The surface that this nanobody covered was built mostly from strands, with a few adjoining loops, and mixed hydrophobic side chains with polar and charged ones. It belonged to a phage head-tail adaptor from Enterobacterales.

Target sequence: MRAGALRYRIKLYRPVISRDESGTEIVTVDYVTTVWAKAEALSHRKIRTADQQPVIEVQQFTVRPRADITINWLVEHQGRFFTVRTVDRNRPDRAIITTEADVQHDRV

Starting nanobody: QLQLVESGGGLVQAGGSLRLSCTASGSALLMGWFRQGPGKEREFVAVIMVGVGDTYYVDSVKGRFTISRDNAKNTLYLQMNSLKSEDTAVYYCAALTPSSLRWSYWGKGTRVTVSS

The predicted pose of the binder on its target:
Amino acid sequence: MRAGALRYRIKLYRPVISRDESGTEIVTVDYVTTVWAKAEALSHRKIRTADQQPVIEVQQFTVRPRADITINWLVEHQGRFFTVRTVDRNRPDRAIITTEADVQHDRV
Amino acid sequence: QLQLVESGGGLVQAGGSLRLSCTASGSALLMGWFRQGPGKEREFVAVIMVGVGDTYYVDSVKGRFTISRDNAKNTLYLQMNSLKSEDTAVYYCAALTPSSLRWSYWGKGTRVTVSS
């Protein structure tokens, strides 16, 4: 994979289940690292539900190979957060991470 | 600074239902509900991840409570059904942000009392 294709810095975060002082399980998020990535917006999909039509933005990130990224990790790209849905490692020189964000109609 | 404002608490009979709301002034990675019962430490109740939002619940509320979020209104909800006296507590909305990666932002809480 050509080095010039990786133009963005993205941050990777991992959800973890831990225990507080009382022994109660709690969900937190660990920062893992920042890496270079190619970023491509693939689509916006509307998904109908019983009460709303959420808009799902699909973003694909290509990074150098990593074995640790799994489903439900978070990617921060340009101040926005995306949830990892698939990781494609078929090519040995890269990992291709397909992510989603629930982008409601322009809330700004 | 992220502001969180809860509402919807009150007195309800056992077996009844309440819906809590929390309006946020900004964005977070996780939003959730915690509660503190009389004489007890604050405990986790439910969390939702930002984005296409997976959820997680403490075992004692699974099947009875549902967390949800309206991203357009930046409002978090907790639907509480089949309430028990053990659910009596002050319920807090909380948020975890990228800047701290800790549950650093808390509302003032809303009281829920479940009578038998």

All structures and changes in binding described here were computational predictions, not experimental observations. Residues were numbered sequentially along each chain, without an antibody numbering scheme. Each variant was made by mutating the incumbent, the best nanobody so far, and was ranked against it.

The first variant changed S to E at position 99, where the serine had no steady contact with the target. It ranked about the same, and the starting design stayed. The glutamate found no lasting partner either, although binder V52 gained contact with target T83.

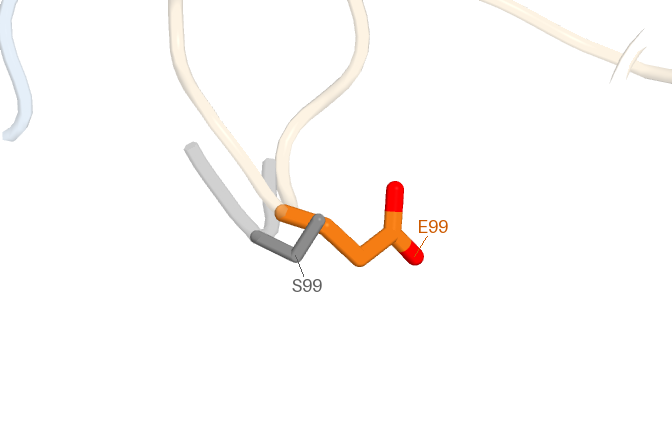
S to E at position 99, with the old side chain gray and the new one orange; target residues, blue in other close-ups, were too distant to be drawn. Dashes in these pictures mark polar contacts in a single prediction; the text counts only contacts that most of the models share.

The second variant combined L to D at position 30 with P to V at position 98. The leucine had rested on target V27, T28 and V29, and the proline on target F81. The pair ranked worse and could not be placed reliably on the target. A charge against hydrophobic residues was a plausible cause, but the mutations were not separated.

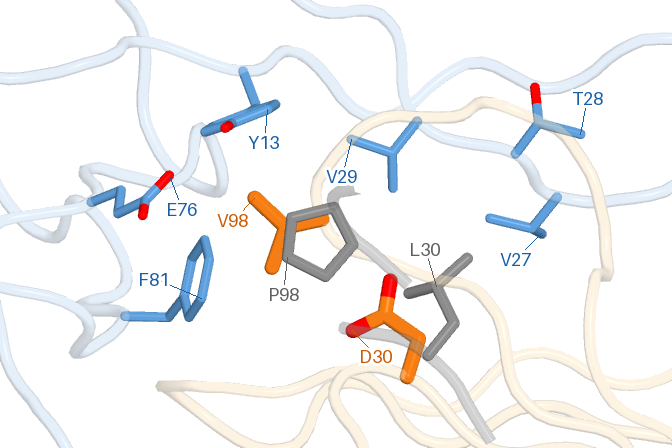
L to D at position 30 and P to V at position 98, laid onto the earlier pose, with target Y13, V27, T28, V29 and F81.

A single mutation, L to E at position 30, replaced the same leucine beside target V27, T28 and V29. This too ranked worse, with no dependable pose. An acid here was thus enough to do harm, probably because the target's valines could not repay a carboxylate for lost water.

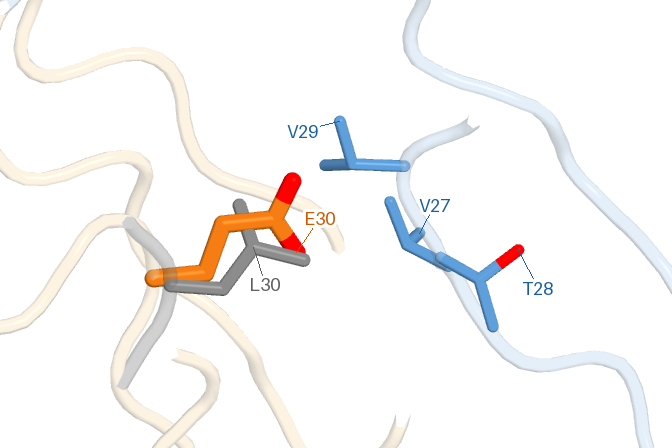
L to E at position 30, laid onto the earlier pose, with target V27, T28 and V29.

Next came L to Y at position 29, where the leucine had touched target F81. The variant ranked better and became the incumbent. In a shifted pose, the tyrosine lay against target V29 and L74 and hydrogen-bonded to the backbone of target N72, while binder L101 took up contact with target F81. Tyrosine probably suited the site by offering both a ring for packing and a polar tip.

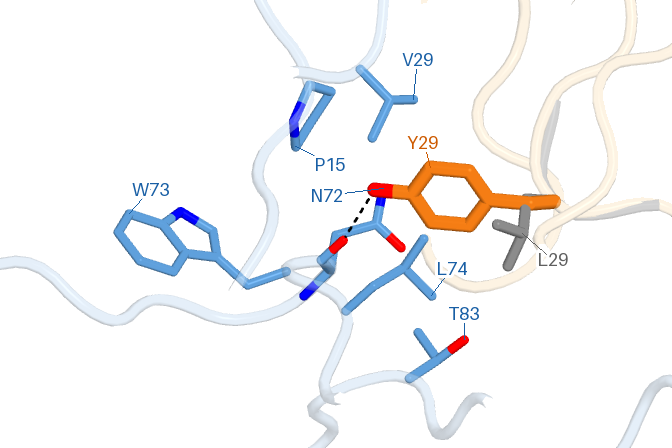
L to Y at position 29, with the old binder laid onto the new pose, near target V29, N72 and L74.

The mutation G to N at position 51 added a side chain where glycine had only grazed target R85. It ranked better and was carried forward. The asparagine packed against that arginine, and binder L101 reached target V29, suggesting that the gain came from a more fully occupied interface.

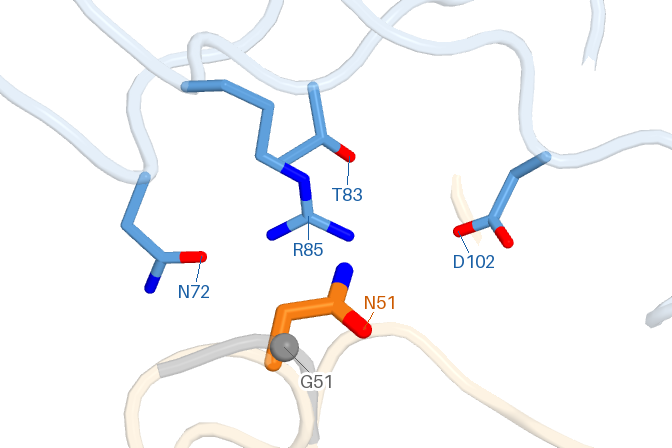
G to N at position 51, with target N72, T83, R85 and D102.

With Y to L at position 56, the nanobody exchanged a tyrosine that touched target I17, E25 and V27 and hydrogen-bonded to that glutamate. The result ranked worse. Leucine retained only the contact with target I17, presumably because it lacked both the reach of the ring and its hydroxyl.

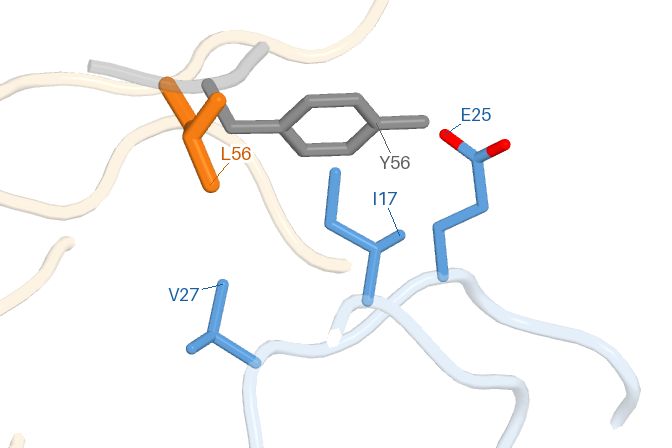
Y to L at position 56, with target I17, E25 and V27.

Another variant made M to F at position 49, where methionine lay against target P15. The ranking was essentially unchanged, so the incumbent remained. Phenylalanine touched target P15 and N72, binder V52 met target I71 and R85, and binder D54 hydrogen-bonded to target N72. Binder Y29, however, lost its packing against target N72, which may have offset these additions.

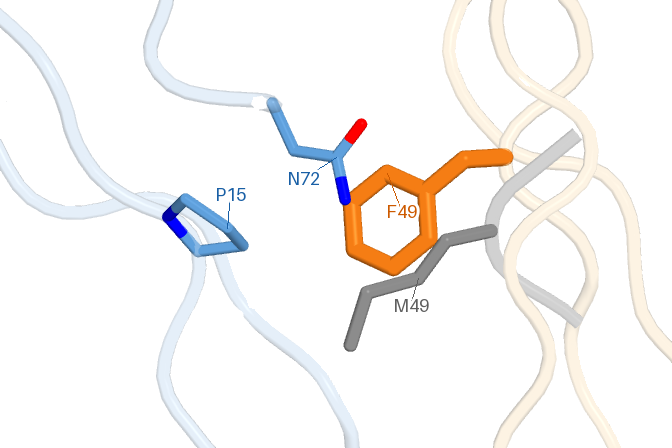
M to F at position 49, with target P15 and N72.

The mutation S to Y at position 27 enlarged a residue that had just brushed target H105. It ranked level with the incumbent and was not kept. The ring settled against target D102 and V103, but the added contact brought no predicted benefit.

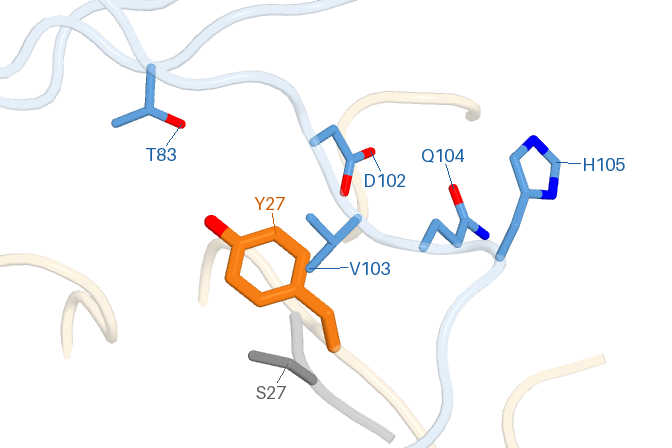
S to Y at position 27, with target D102, V103, Q104 and H105.

In this incumbent, binder S99 formed a hydrogen bond to target D106. Mutating S to N at position 99 gave a variant that ranked worse. Asparagine held no steady contact, so the longer amide probably could not reproduce the geometry of the serine's bond.

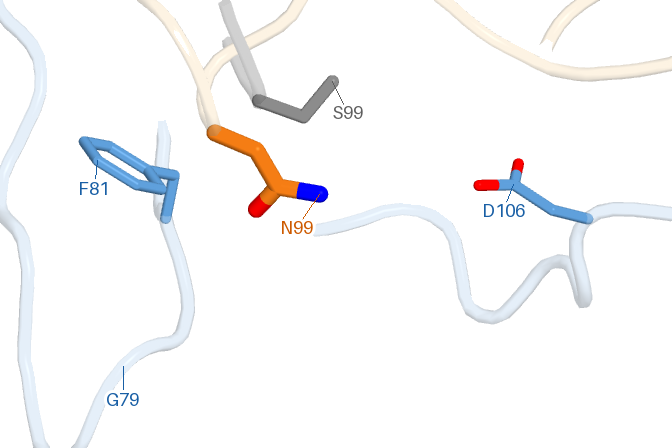
S to N at position 99, with target G79, F81 and D106.

The mutation Y to R at position 56 again replaced the tyrosine that spanned target I17, E25 and V27. Arginine ranked worse. It kept contact with target I17 and V27 but formed neither a hydrogen bond nor a salt bridge with target E25. That loss apparently outweighed a new contact between binder L30 and target V27 and the removal of a close approach between like charges, binder D59 and target E25.

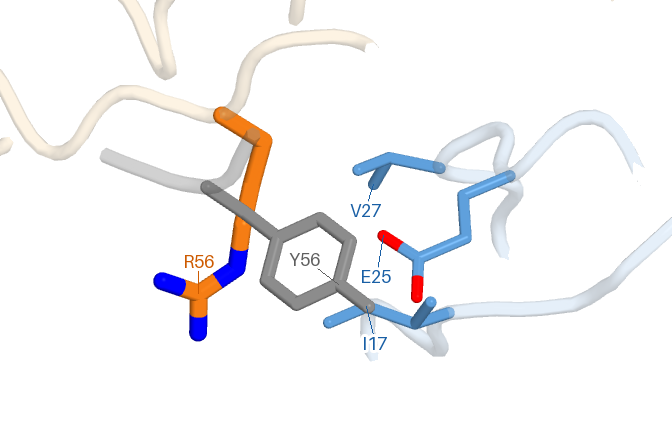
Y to R at position 56, with target I17, E25 and V27.

The next variant carried Y to K at position 29, whose ring had contacted target V29, N72 and L74 and whose hydrogen bond went to the target backbone. It ranked far worse. No reliable pose emerged, but a flexible, charged chain was probably a poor substitute for a ring on this largely hydrophobic patch.

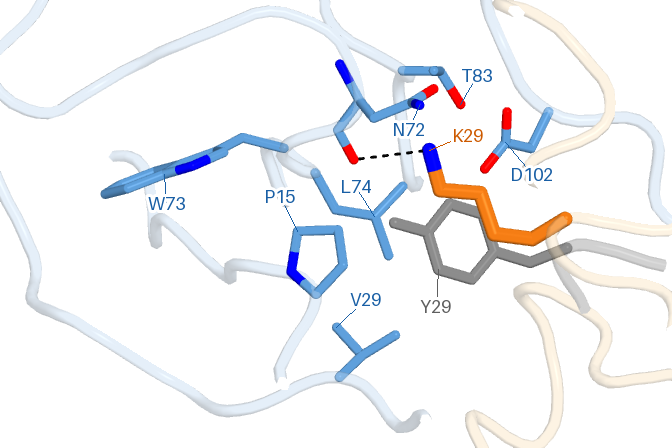
Y to K at position 29, with target V29, N72, L74 and D102.

Two mutations then came together, M to F at position 49 and N to R at position 51, replacing residues that touched target P15 and R85, respectively. The combination ranked better, and both entered the incumbent. Phenylalanine again met target P15 and N72, with several of the neighboring adjustments seen before, while arginine lay on target T83 and formed salt bridges with target E100 and D102. Since phenylalanine alone had been neutral, arginine's pairing with these acids was the likely source of the gain, though it may have needed the phenylalanine beside it.

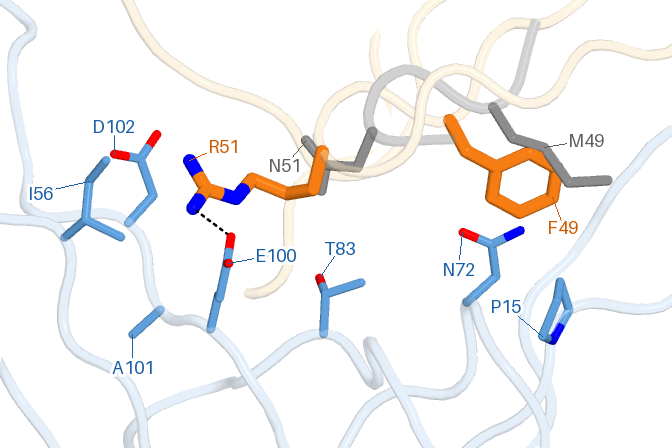
M to F at position 49 and N to R at position 51, with target P15, N72, T83, E100 and D102.

Another pair joined V to I at position 52 with P to F at position 98. Valine had touched target I71 and N72, and proline target F81. The variant ranked about the same and was set aside. Isoleucine added target T83 and R85, and phenylalanine added target L74 and D102, but binder R51 lost its salt bridge to target E100, perhaps cancelling the extra packing.

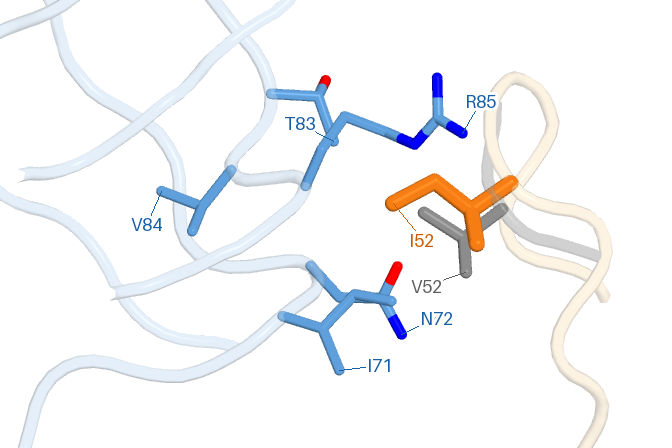
V to I at position 52, with target I71, N72, T83 and R85.

The mutation Y to F at position 29 altered the residue that rested on target V29 and L74 and bonded to the backbone of target N72. Phenylalanine ranked worse. It preserved the packing but not the hydrogen bond, and because the two side chains differ only by a hydroxyl, the comparison pointed to that bond as a contributor.

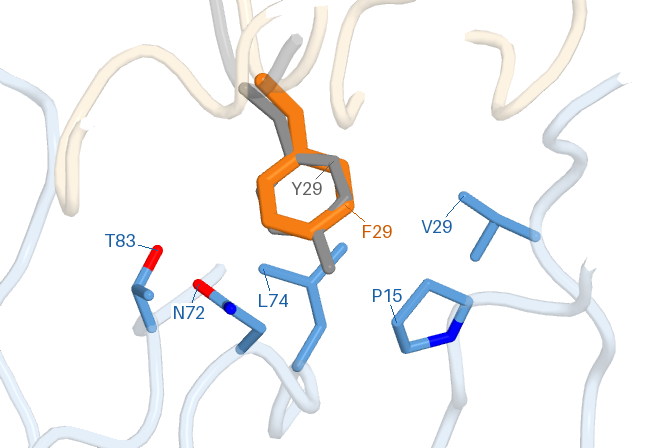
Y to F at position 29, with target V29, N72 and L74.

With V to H at position 52, a polar ring replaced the valine beside target I71 and N72. The ranking hardly moved, and valine stayed. Histidine kept both contacts and reached target R85, which was evidently not enough to matter.

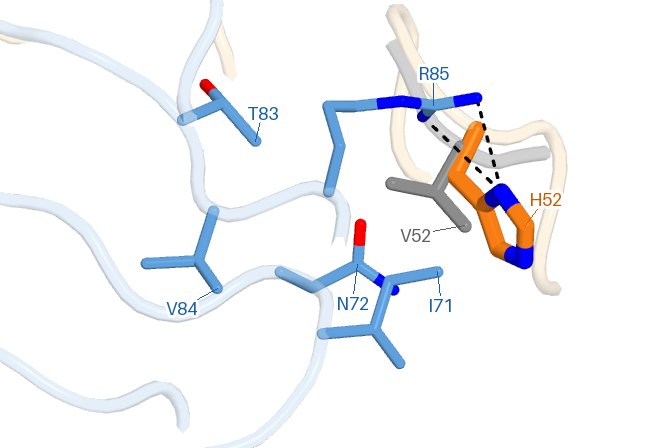
V to H at position 52, with target I71, N72 and R85.

The same valine, still against target I71 and N72, was then changed by V to T at position 52. This variant ranked better and took over as incumbent. Threonine touched target I71, N72 and R85, as histidine had, but also hydrogen-bonded to target N72. The likely advantage was a well-placed hydroxyl on a side chain of nearly the same shape as valine.

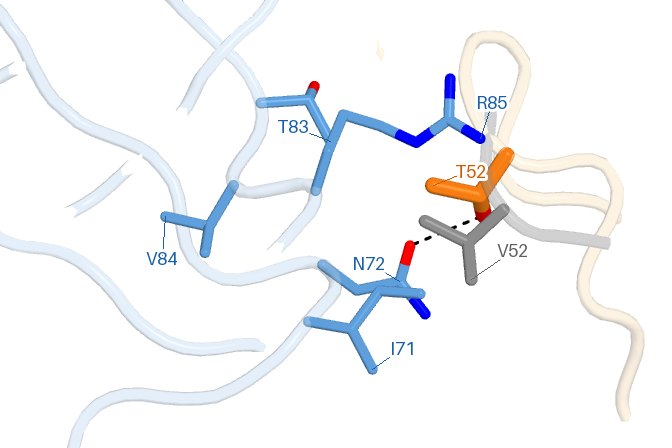
V to T at position 52, with target I71, N72 and R85.

The mutation S to E at position 99 recurred in this new setting, where the serine had no persistent partner. Again it ranked about the same and was not retained. Glutamate only skimmed target F81, and binder Y56 gained packing against target E25. Replacing this serine seemed to cost little when it had no hydrogen bond to lose.

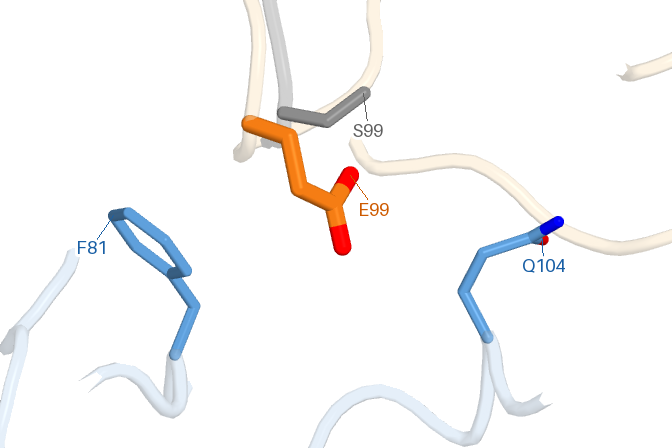
S to E at position 99, with target F81 and Q104.

The mutation Y to R at position 29 replaced the tyrosine lying on target V29 and L74 and bonded to the backbone of target N72. The variant ranked far worse. Arginine touched target L74 and made a salt bridge with target D102, but gave up the tyrosine's other contacts. Binder R51 also lost its packing on target T83, and target E25 lost packing from binder F44 and its hydrogen bond with binder Y56. The new charge pair apparently could not compensate for so wide a disturbance.

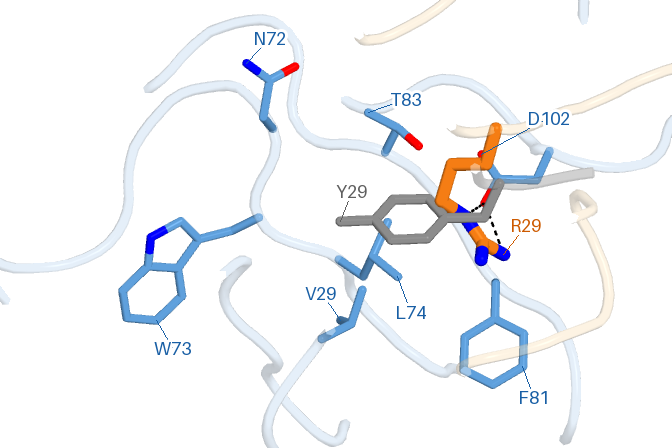
Y to R at position 29, with target V29, N72, L74 and D102.

The best design overall carried L to Y at position 29, M to F at position 49, G to R at position 51 (by way of N) and V to T at position 52. It ranked far better than the starting nanobody, and its interface was predicted with confidence.

Final nanobody: QLQLVESGGGLVQAGGSLRLSCTASGSAYLMGWFRQGPGKEREFVAVIFVRTGDTYYVDSVKGRFTISRDNAKNTLYLQMNSLKSEDTAVYYCAALTPSSLRWSYWGKGTRVTVSS

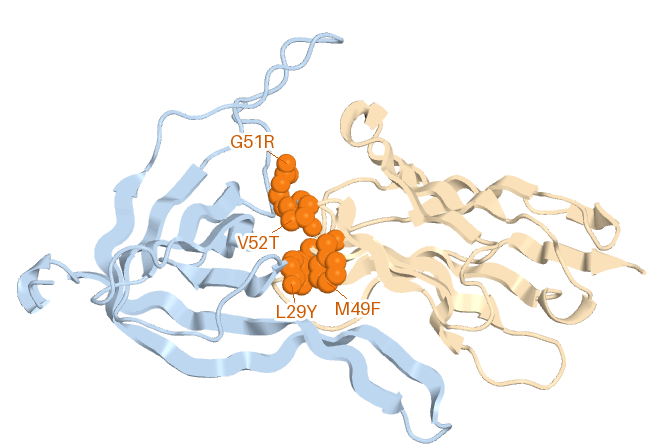
The whole final complex, with the target pale blue, the binder pale orange and the side chains that differ from the start as orange spheres.

Taken together, the predictions favored side chains that combined packing with a specific polar bond. Binder position 29 called for tyrosine, covering target V29 and L74 and bonding to the backbone of target N72. Position 56 also preferred tyrosine, against target I17 and E25. Position 51 favored arginine near target E100, accompanied by phenylalanine at position 49, and position 52 favored threonine bonded to target N72, which binder D54 also engaged. Around these lay a largely hydrophobic set of contacts whose individual importance was not tested: binder F34, F44, V47 and W103 on the strand bearing target I26 and V27, and binder L96, P98 and L101 on target V29, F81 and Y13.

The predictions disfavored a positive charge at binder position 29 most strongly. They also argued against an acid at position 30, at least in the starting pose, and against giving up an existing hydrogen bond at position 29, 56 or 99. Extra bulk at positions 27, 49, 52 and 98 added contacts without by itself improving the ranking.